Nanobody variants against a Mycobacteriales receiver domain protein

The target was a cyclic-phosphate processing receiver domain-containing protein from Mycobacteriales.

Target sequence: MAPDVVGNRLKFSGRSAPVPVLSPPMKLFVDDLRDPPDTTWTVVRTSAEALEILRSGVLVTDLSLDHDLGGDDTSRPVVLYLAEYGGWPAIVRVHSANPVGIEWLTGMVERYGPGVSR

Starting nanobody, numbered sequentially along the chain: QVQLQESGGGLVQAGGSLRLSCAASRSIDDFFLVNWYRQPPGMQRELVATIFTSGNIFYADSVKGRFTISRDRARNTVYLQMNSLKPEDTGVYYCNAEEVTRSGIYDNEYWGQGTQVTVSS

A model of the two together, with the target as the first chain:
């Protein structure tokens, strides 16, 4: 709630208030080890963290997926959620080094989503 | 082993209707999703419709509003009701079921043999 009070998030009660400030669209980078290409990305390290964001209703415009997220975790649950419930980010990328993982993720994104971007 | 058997295909005039059935040898609740695909003559298979375990449904744009996917859990059967058929709907229709895990270690994909649908002008 602290961000709600200062410049980040403004609430208006119907008075002569400034134009509402919309949160900028989120760019979501899912990778257990690597950092994103620049600071415009929000990084999550697990499938559970990515799902929390997607289920929250925050607008995600860009999604970049590694497949393997450490231990038995993968980004497959993220893609399964989007396939079933929709709400795909407009731009989806796969940045994994796992060829089986790339093929699986890409297949799902192509079938149910916007296709994989470069 | 899982067996999927399609039935209900045939020859129909444009504007007509057919209902396809996909009978599974095992509970359809064992699959994350069941698809209908079709393969038009000389073309690659294309996704037509999906029903997920949850009951959520996906349709390809080309069939939306004309086709309805449904299931009968008691009979382990998934249906495709095809209305307002067009010549471009002609092709072999395949049932496909997928068991999908979060890790990918234990994934299986099953296909039926296909049923021919021919829509004449």
């Amino acid at each position: 709630m602290a961000p709600d009070v200062v410049g980040n998030r403004l609430k208006f009660s119907g008075r002569s208030a400034p134009v509402p400030v919309l949160s900028p669209p989120m760019k979501l980078f899912v990778d257990d080890l690597r950092d994103p290409p620049d600071t415009t990305w929000t990084v999550v390290r697990t499938s559970a963290e990515a799902l929390e964001i997607l289920r929250s209703g925050v607008l995600v415009t860009d999604l970049s997926l590694d497949h393997d997220l450490g231990g038995d975790d993968t980004s497959r649950p993220v893609v399964l959620y989007l396939a079933e419930y929709g709400g795909w980010p407009a731009i989806v990328r796969v940045h994994s080094a796992n060829p089986v993982g790339i093929e699986w993720l890409t297949g799902m994104v192509e079938r149910y989503g916007p296709g994989v971007s470069r | 082993q899982v067996q999927l058997q399609e039935s209900g295909g045939g020859l129909v005039q444009a504007g007509g209707s057919l209902r396809l059935s996909c009978a599974a040898s095992r509970s359809i609740d064992d699959f994350f999703l069941v698809n209908w695909y079709r393969q038009p003559p000389g073309m690659q298979r294309e996704l037509v419709a999906t029903i997920f375990t949850s009951g959520n449904i996906f349709y390809a744009d080309s069939v939306k509003g004309r086709f309805t996917i449904s299931r009968d859990r008691a009979r382990n059967t998934v249906y495709l009701q095809m209305n307002s058929l067009k010549p471009e709907d002609t092709g072999v229709y395949y049932c496909n079921a997928e068991e999908v895990t979060r890790s990918g270690i234990y994934d299986n994909e099953y296909w039926g043999q296909g049923t021919q649908v021919t829509v004449s002008s």

All structures and binding outcomes here were computed, and none was measured.

With E98I, the binder's predicted affinity for the target fell. Glu98, in CDR3, had formed a salt bridge with Arg111 on a target helix. Isoleucine has no charge to pair with an arginine, a likely reason for the drop, though the mutant could not be placed reliably. The starting design was kept.

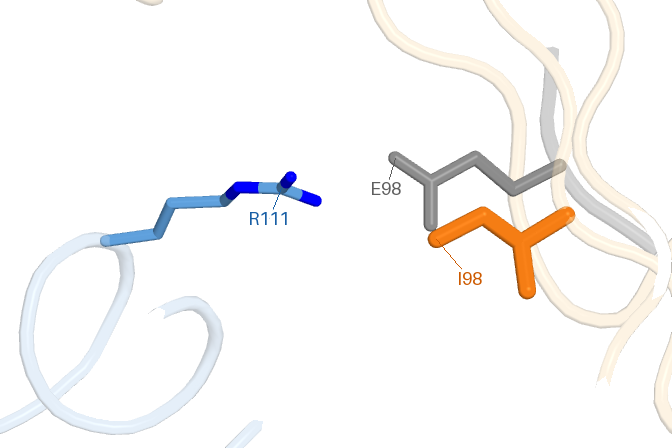
E98I near target Arg111, with the old side chain gray, the new one orange and target residues blue. Dashes in these pictures mark polar contacts in a single prediction; the text goes by what most predictions agree on, which may be fewer bonds.

F32N+T50R+S54I, in CDR1 and CDR2, greatly weakened predicted binding. Phe32 had rested on target Leu80, Thr50 had packed against and hydrogen-bonded to target Tyr112, and Ser54 had hydrogen-bonded to target Glu84. The swaps removed an aromatic ring and both hydroxyls, but the mutant's position was uncertain and their effects could not be separated.

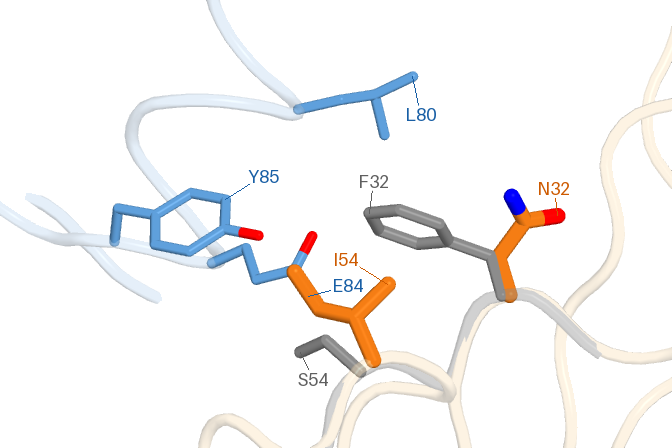
S54I and F32N near target Leu80, Glu84 and Tyr85, with the mutant laid onto the earlier pose.

The modelled interaction between the target and the F32M+I105L+E109D mutant improved. Met32 only grazed target Leu80 and Glu84, and CDR3 positions 105 and 109 made no lasting contact before or after. Binder Arg102 gained packing on target Asp73, while binder Val100 left Leu80. These changes did not clearly explain the gain. All three swaps were carried forward.

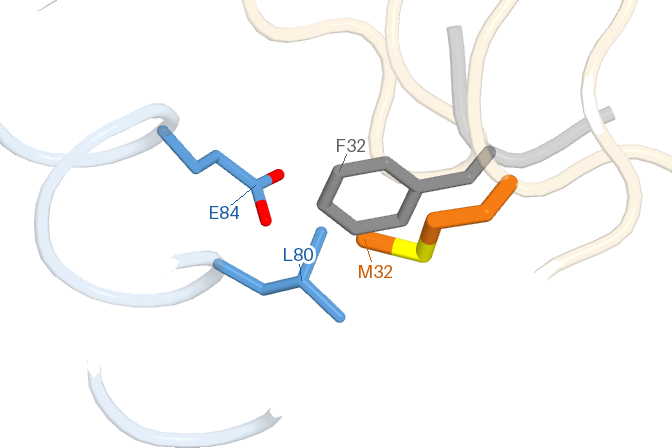
F32M beside target Leu80 and Glu84.

With E98F+D107S, predicted affinity fell sharply below that of the best design so far. These CDR3 acids had formed salt bridges, Glu98 with target Arg111 and Asp107 with target Arg76. No reliable pose emerged, plausibly because both arginines had lost their charged partners.

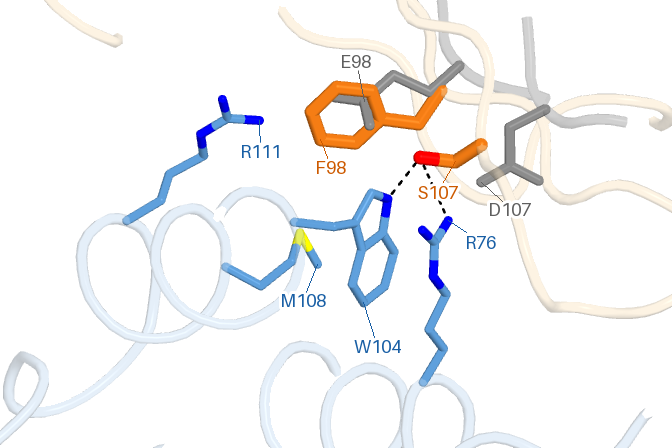
D107S and E98F with target Arg76, Trp104, Met108 and Arg111.

R102S+G104K in CDR3 weakened computed binding. Arg102 had formed a salt bridge with target Asp73, hydrogen-bonded to Ser47 and packed on Asp73 and Pro77, while its backbone bonded to Thr74. Serine kept none of this. Lys104, replacing a glycine that brushed target Arg76, lay against Asp68 and Thr74 and bonded to the Gly71 backbone. These and other new contacts apparently did not compensate.

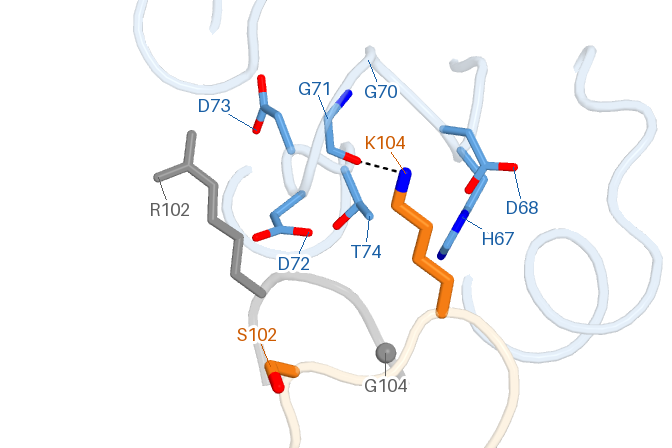
G104K and R102S beside target His67, Asp68 and Gly70 through Thr74.

The predicted interaction with the L33A+R102A mutant suffered badly. Leu33, in CDR1, had packed on target Tyr112, and Arg102 had reached the region around target Asp73. Alanine was probably too short for either role, but the mutant had no dependable pose, and neither swap could be singled out.

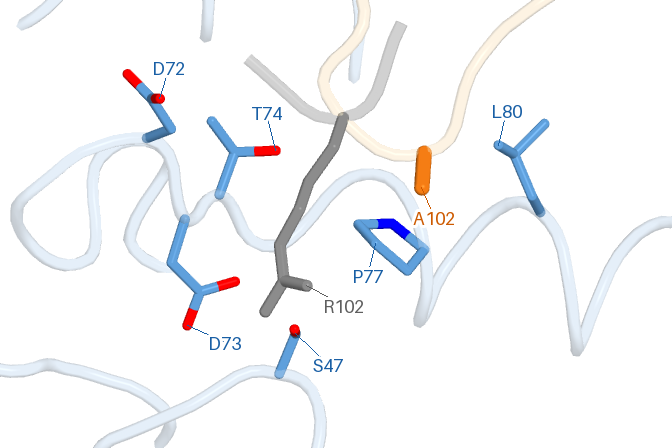
R102A with target Ser47, Asp72, Asp73, Thr74, Pro77 and Leu80.

With S103P, predicted affinity dropped steeply. Ser103, in CDR3, had only skimmed target His67, Asp72, Thr74 and Arg76, and proline brushed just Asp72. The binder shifted, Val100 came off target Trp104, and Arg102 lost its bond to target Ser47 and its packing on Asp73. Proline restricts the backbone and may have distorted the loop carrying these residues.

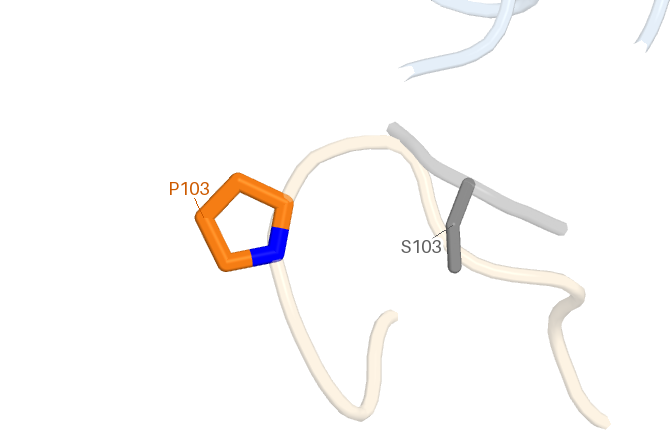
S103P with the old binder laid onto the new pose, and no target residue close enough to draw.

G104S, one step along CDR3, weakened modelled binding. Serine grazed target Arg76 just as glycine had. Binder Met32 settled onto target Leu80, but Arg102 lost its hold on target Ser47 and Asp73, including the salt bridge. Glycine may have allowed a backbone shape that positioned the nearby side chains.

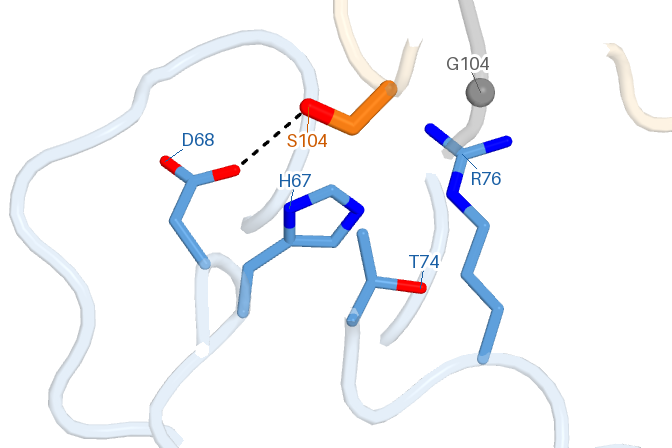
G104S near target His67, Asp68, Thr74 and Arg76.

The computed interaction with the L33F+S54R mutant deteriorated greatly. Phe33 packed on target Met108 instead of Tyr112. Arg54 gave up serine's hydrogen bond to target Glu84 and merely brushed Glu84 and Tyr85, so an opposite charge nearby did not ensure a salt bridge. Binder Arg102 also lost target Ser47 and Asp73.

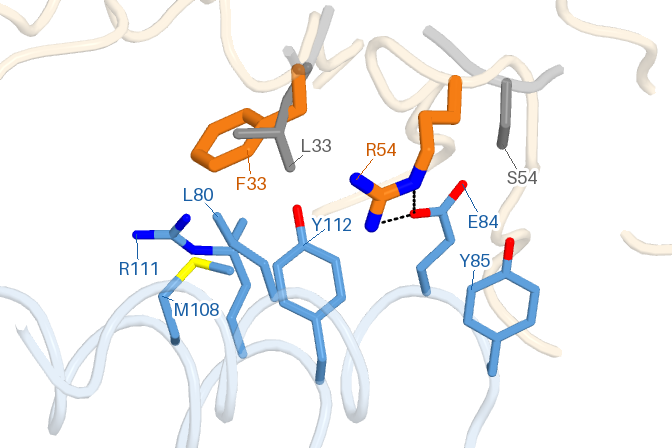
L33F and S54R with target Leu80, Glu84, Tyr85, Met108, Arg111 and Tyr112.

With T53R+Y106D, predicted affinity rose. Neither position 53 in CDR2 nor 106 in CDR3 held a steady contact before or after. Binder Asn56 gained a hydrogen bond to target Glu84, while binder Asn35 lost one to Tyr112. This exchange left the gain unexplained, and any effect was presumably indirect. Both swaps joined the best design so far.

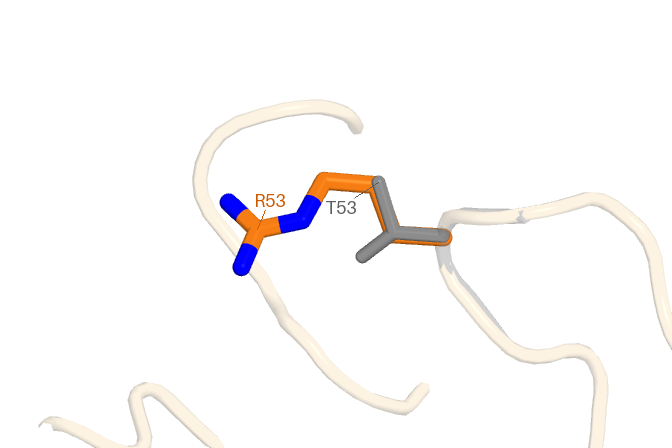
T53R with the old binder laid onto the new pose, and no target residue close enough to draw.

I57F+E98T, in CDR2 and CDR3, strongly weakened predicted binding. Position 57 had no stable contact with either side chain, and Thr98 made nothing in place of the salt bridge to target Arg111. The binder moved, separating its Phe52 from target Tyr112 and its Val100 from target Trp104. The missing charge was the likelier cause, given the earlier E98I result.

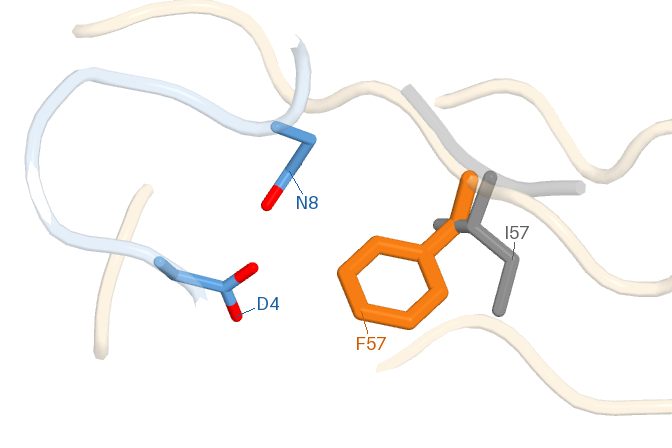
I57F with target Asp4 and Asn8.

The modelled interaction with the R102Y mutant benefited. Tyrosine gave up the arginine's contacts with target Ser47 and Asp73, kept the backbone hydrogen bond to Thr74, and packed on Pro77 and Leu80. Covering this nonpolar helix surface with a ring seemed worth more than the salt bridge, and serine and alanine would have offered little of either. The swap was carried forward.

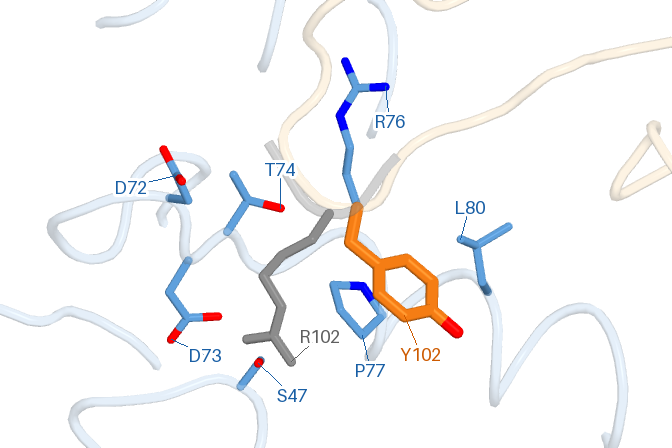
R102Y with target Ser47, Asp72, Asp73, Thr74, Arg76, Pro77 and Leu80.

With L33A+N56R+E98L, predicted affinity fell a long way. Ala33 scarcely reached target Tyr112, and Leu98 packed on target Met108 instead of pairing with Arg111. Arg56, in CDR2, traded asparagine's contacts with target Glu84 for bonds to the Ala83 and Glu84 backbone and packing on Tyr85 and Gly86. Despite new bonds elsewhere, the hold on target Arg111 and Tyr112 seemed to loosen: framework Leu47 left both, and binder Thr50 lost its bond to Tyr112.

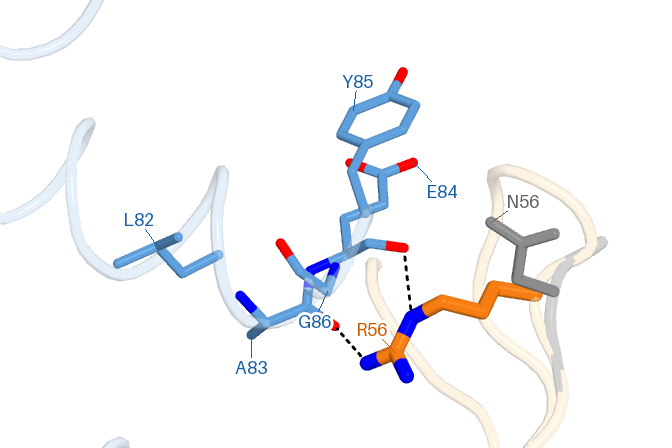
N56R near target Leu82 through Gly86, with the old binder laid onto the new pose.

M32F+G104S, in CDR1 and CDR3, weakened computed binding. Phe32 packed on target Leu80, as Met32 did by this stage, and Ser104 made only glancing contacts around target Arg76. Binder Leu33 left target Tyr112, and Val100 left target Trp104. G104S had already been unfavorable alone, so the phenylalanine was not necessarily responsible.

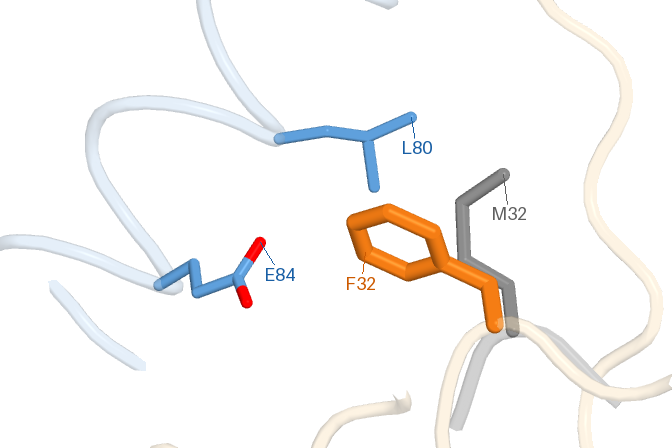
M32F beside target Leu80 and Glu84.

The predicted interaction with the M32F+F58K mutant suffered heavily. Position 32 again stayed on target Leu80. In CDR2, Phe58 had packed on target Tyr112, whereas lysine bonded to the Ala83 backbone. Binder Thr50, Asn56 and Val100 also lost contacts. Removing a ring from beside Tyr112 was a plausible cause, although F58K was not tested alone.

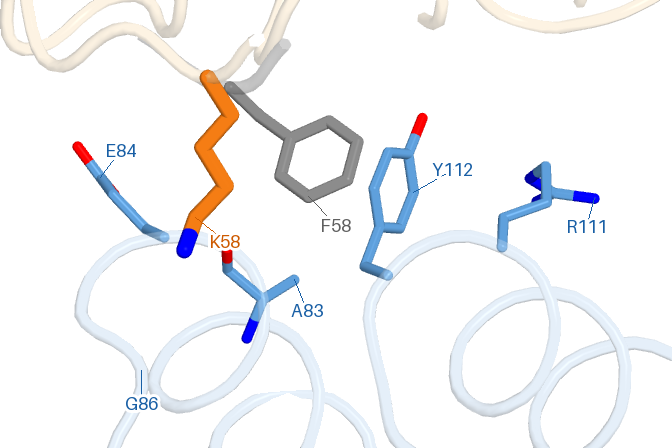
F58K with target Ala83, Glu84, Gly86, Arg111 and Tyr112.

With N56R alone, predicted affinity declined. Asn56 had packed on target Glu84 and hydrogen-bonded to it. Arginine packed on Glu84 and Tyr85 but bonded to the glutamate's backbone, forming no salt bridge. The shorter amide appeared better matched to this spot.

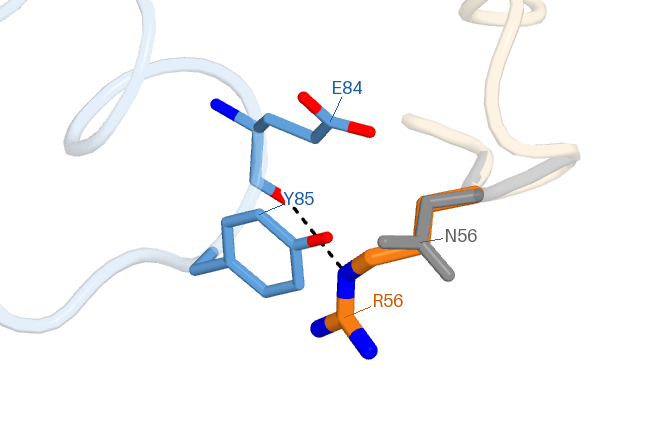
N56R beside target Glu84 and Tyr85.

E98L alone in CDR3 greatly weakened modelled binding. Leucine found no steady partner in place of the salt bridge to target Arg111. Binder Met32, Leu33 and Val100 also came off target Leu80, Tyr112 and Trp104, respectively, with only scattered gains elsewhere. The charge pair may therefore have steadied the surrounding interface.

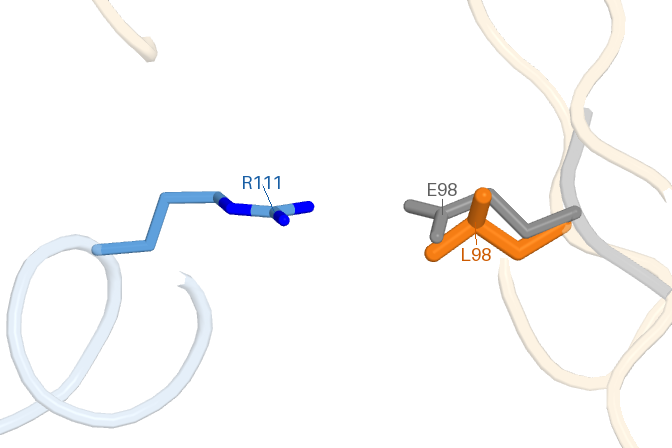
E98L near target Arg111.

The best design overall was the R102Y mutant, carrying F32M+T53R+R102Y+I105L+Y106D+E109D relative to the start. Its predicted binding was much stronger than the starting design's, and its interface was modelled with confidence.

Final sequence: QVQLQESGGGLVQAGGSLRLSCAASRSIDDFMLVNWYRQPPGMQRELVATIFRSGNIFYADSVKGRFTISRDRARNTVYLQMNSLKPEDTGVYYCNAEEVTYSGLDDNDYWGQGTQVTVSS

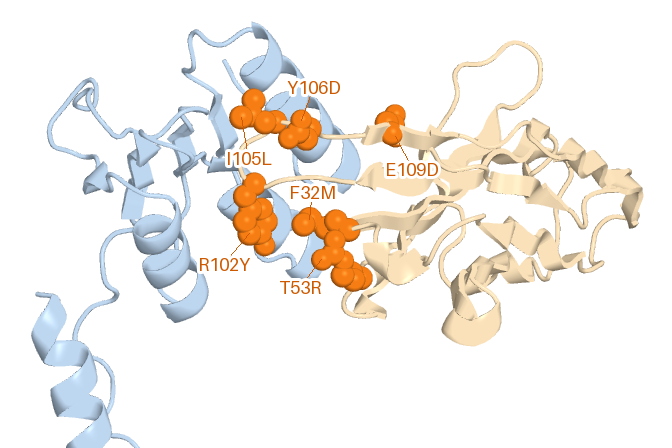
The final complex, with the target pale blue, the binder pale orange and side chains that differ from the start as orange spheres.

The predictions favored an acid at binder position 98, facing target Arg111: every mutant without Glu98 fared worse, including both single swaps. They also favored tyrosine over arginine at 102, lying on target Pro77 and Leu80 with its backbone bonded to Thr74, and a short polar asparagine at 56 against target Glu84.

Support for other positions came from combined swaps or modelled contacts alone. It pointed to hydrophobic Leu33, Leu47, Phe52 and Phe58 around target Tyr112, with Thr50 supplying a hydrogen bond. Binder Tyr37 bonded to target Arg111, Ser54 bonded to Glu84, Asp107 paired with Arg76, Met32 covered Leu80, and Val100 covered Trp104.

The predictions argued against uncharged residues at binder position 98, arginine at 56, proline at 103 and replacing Gly104. Less directly, they disfavored small side chains at 33 and 102 and long basic ones at 50, 54 and 58.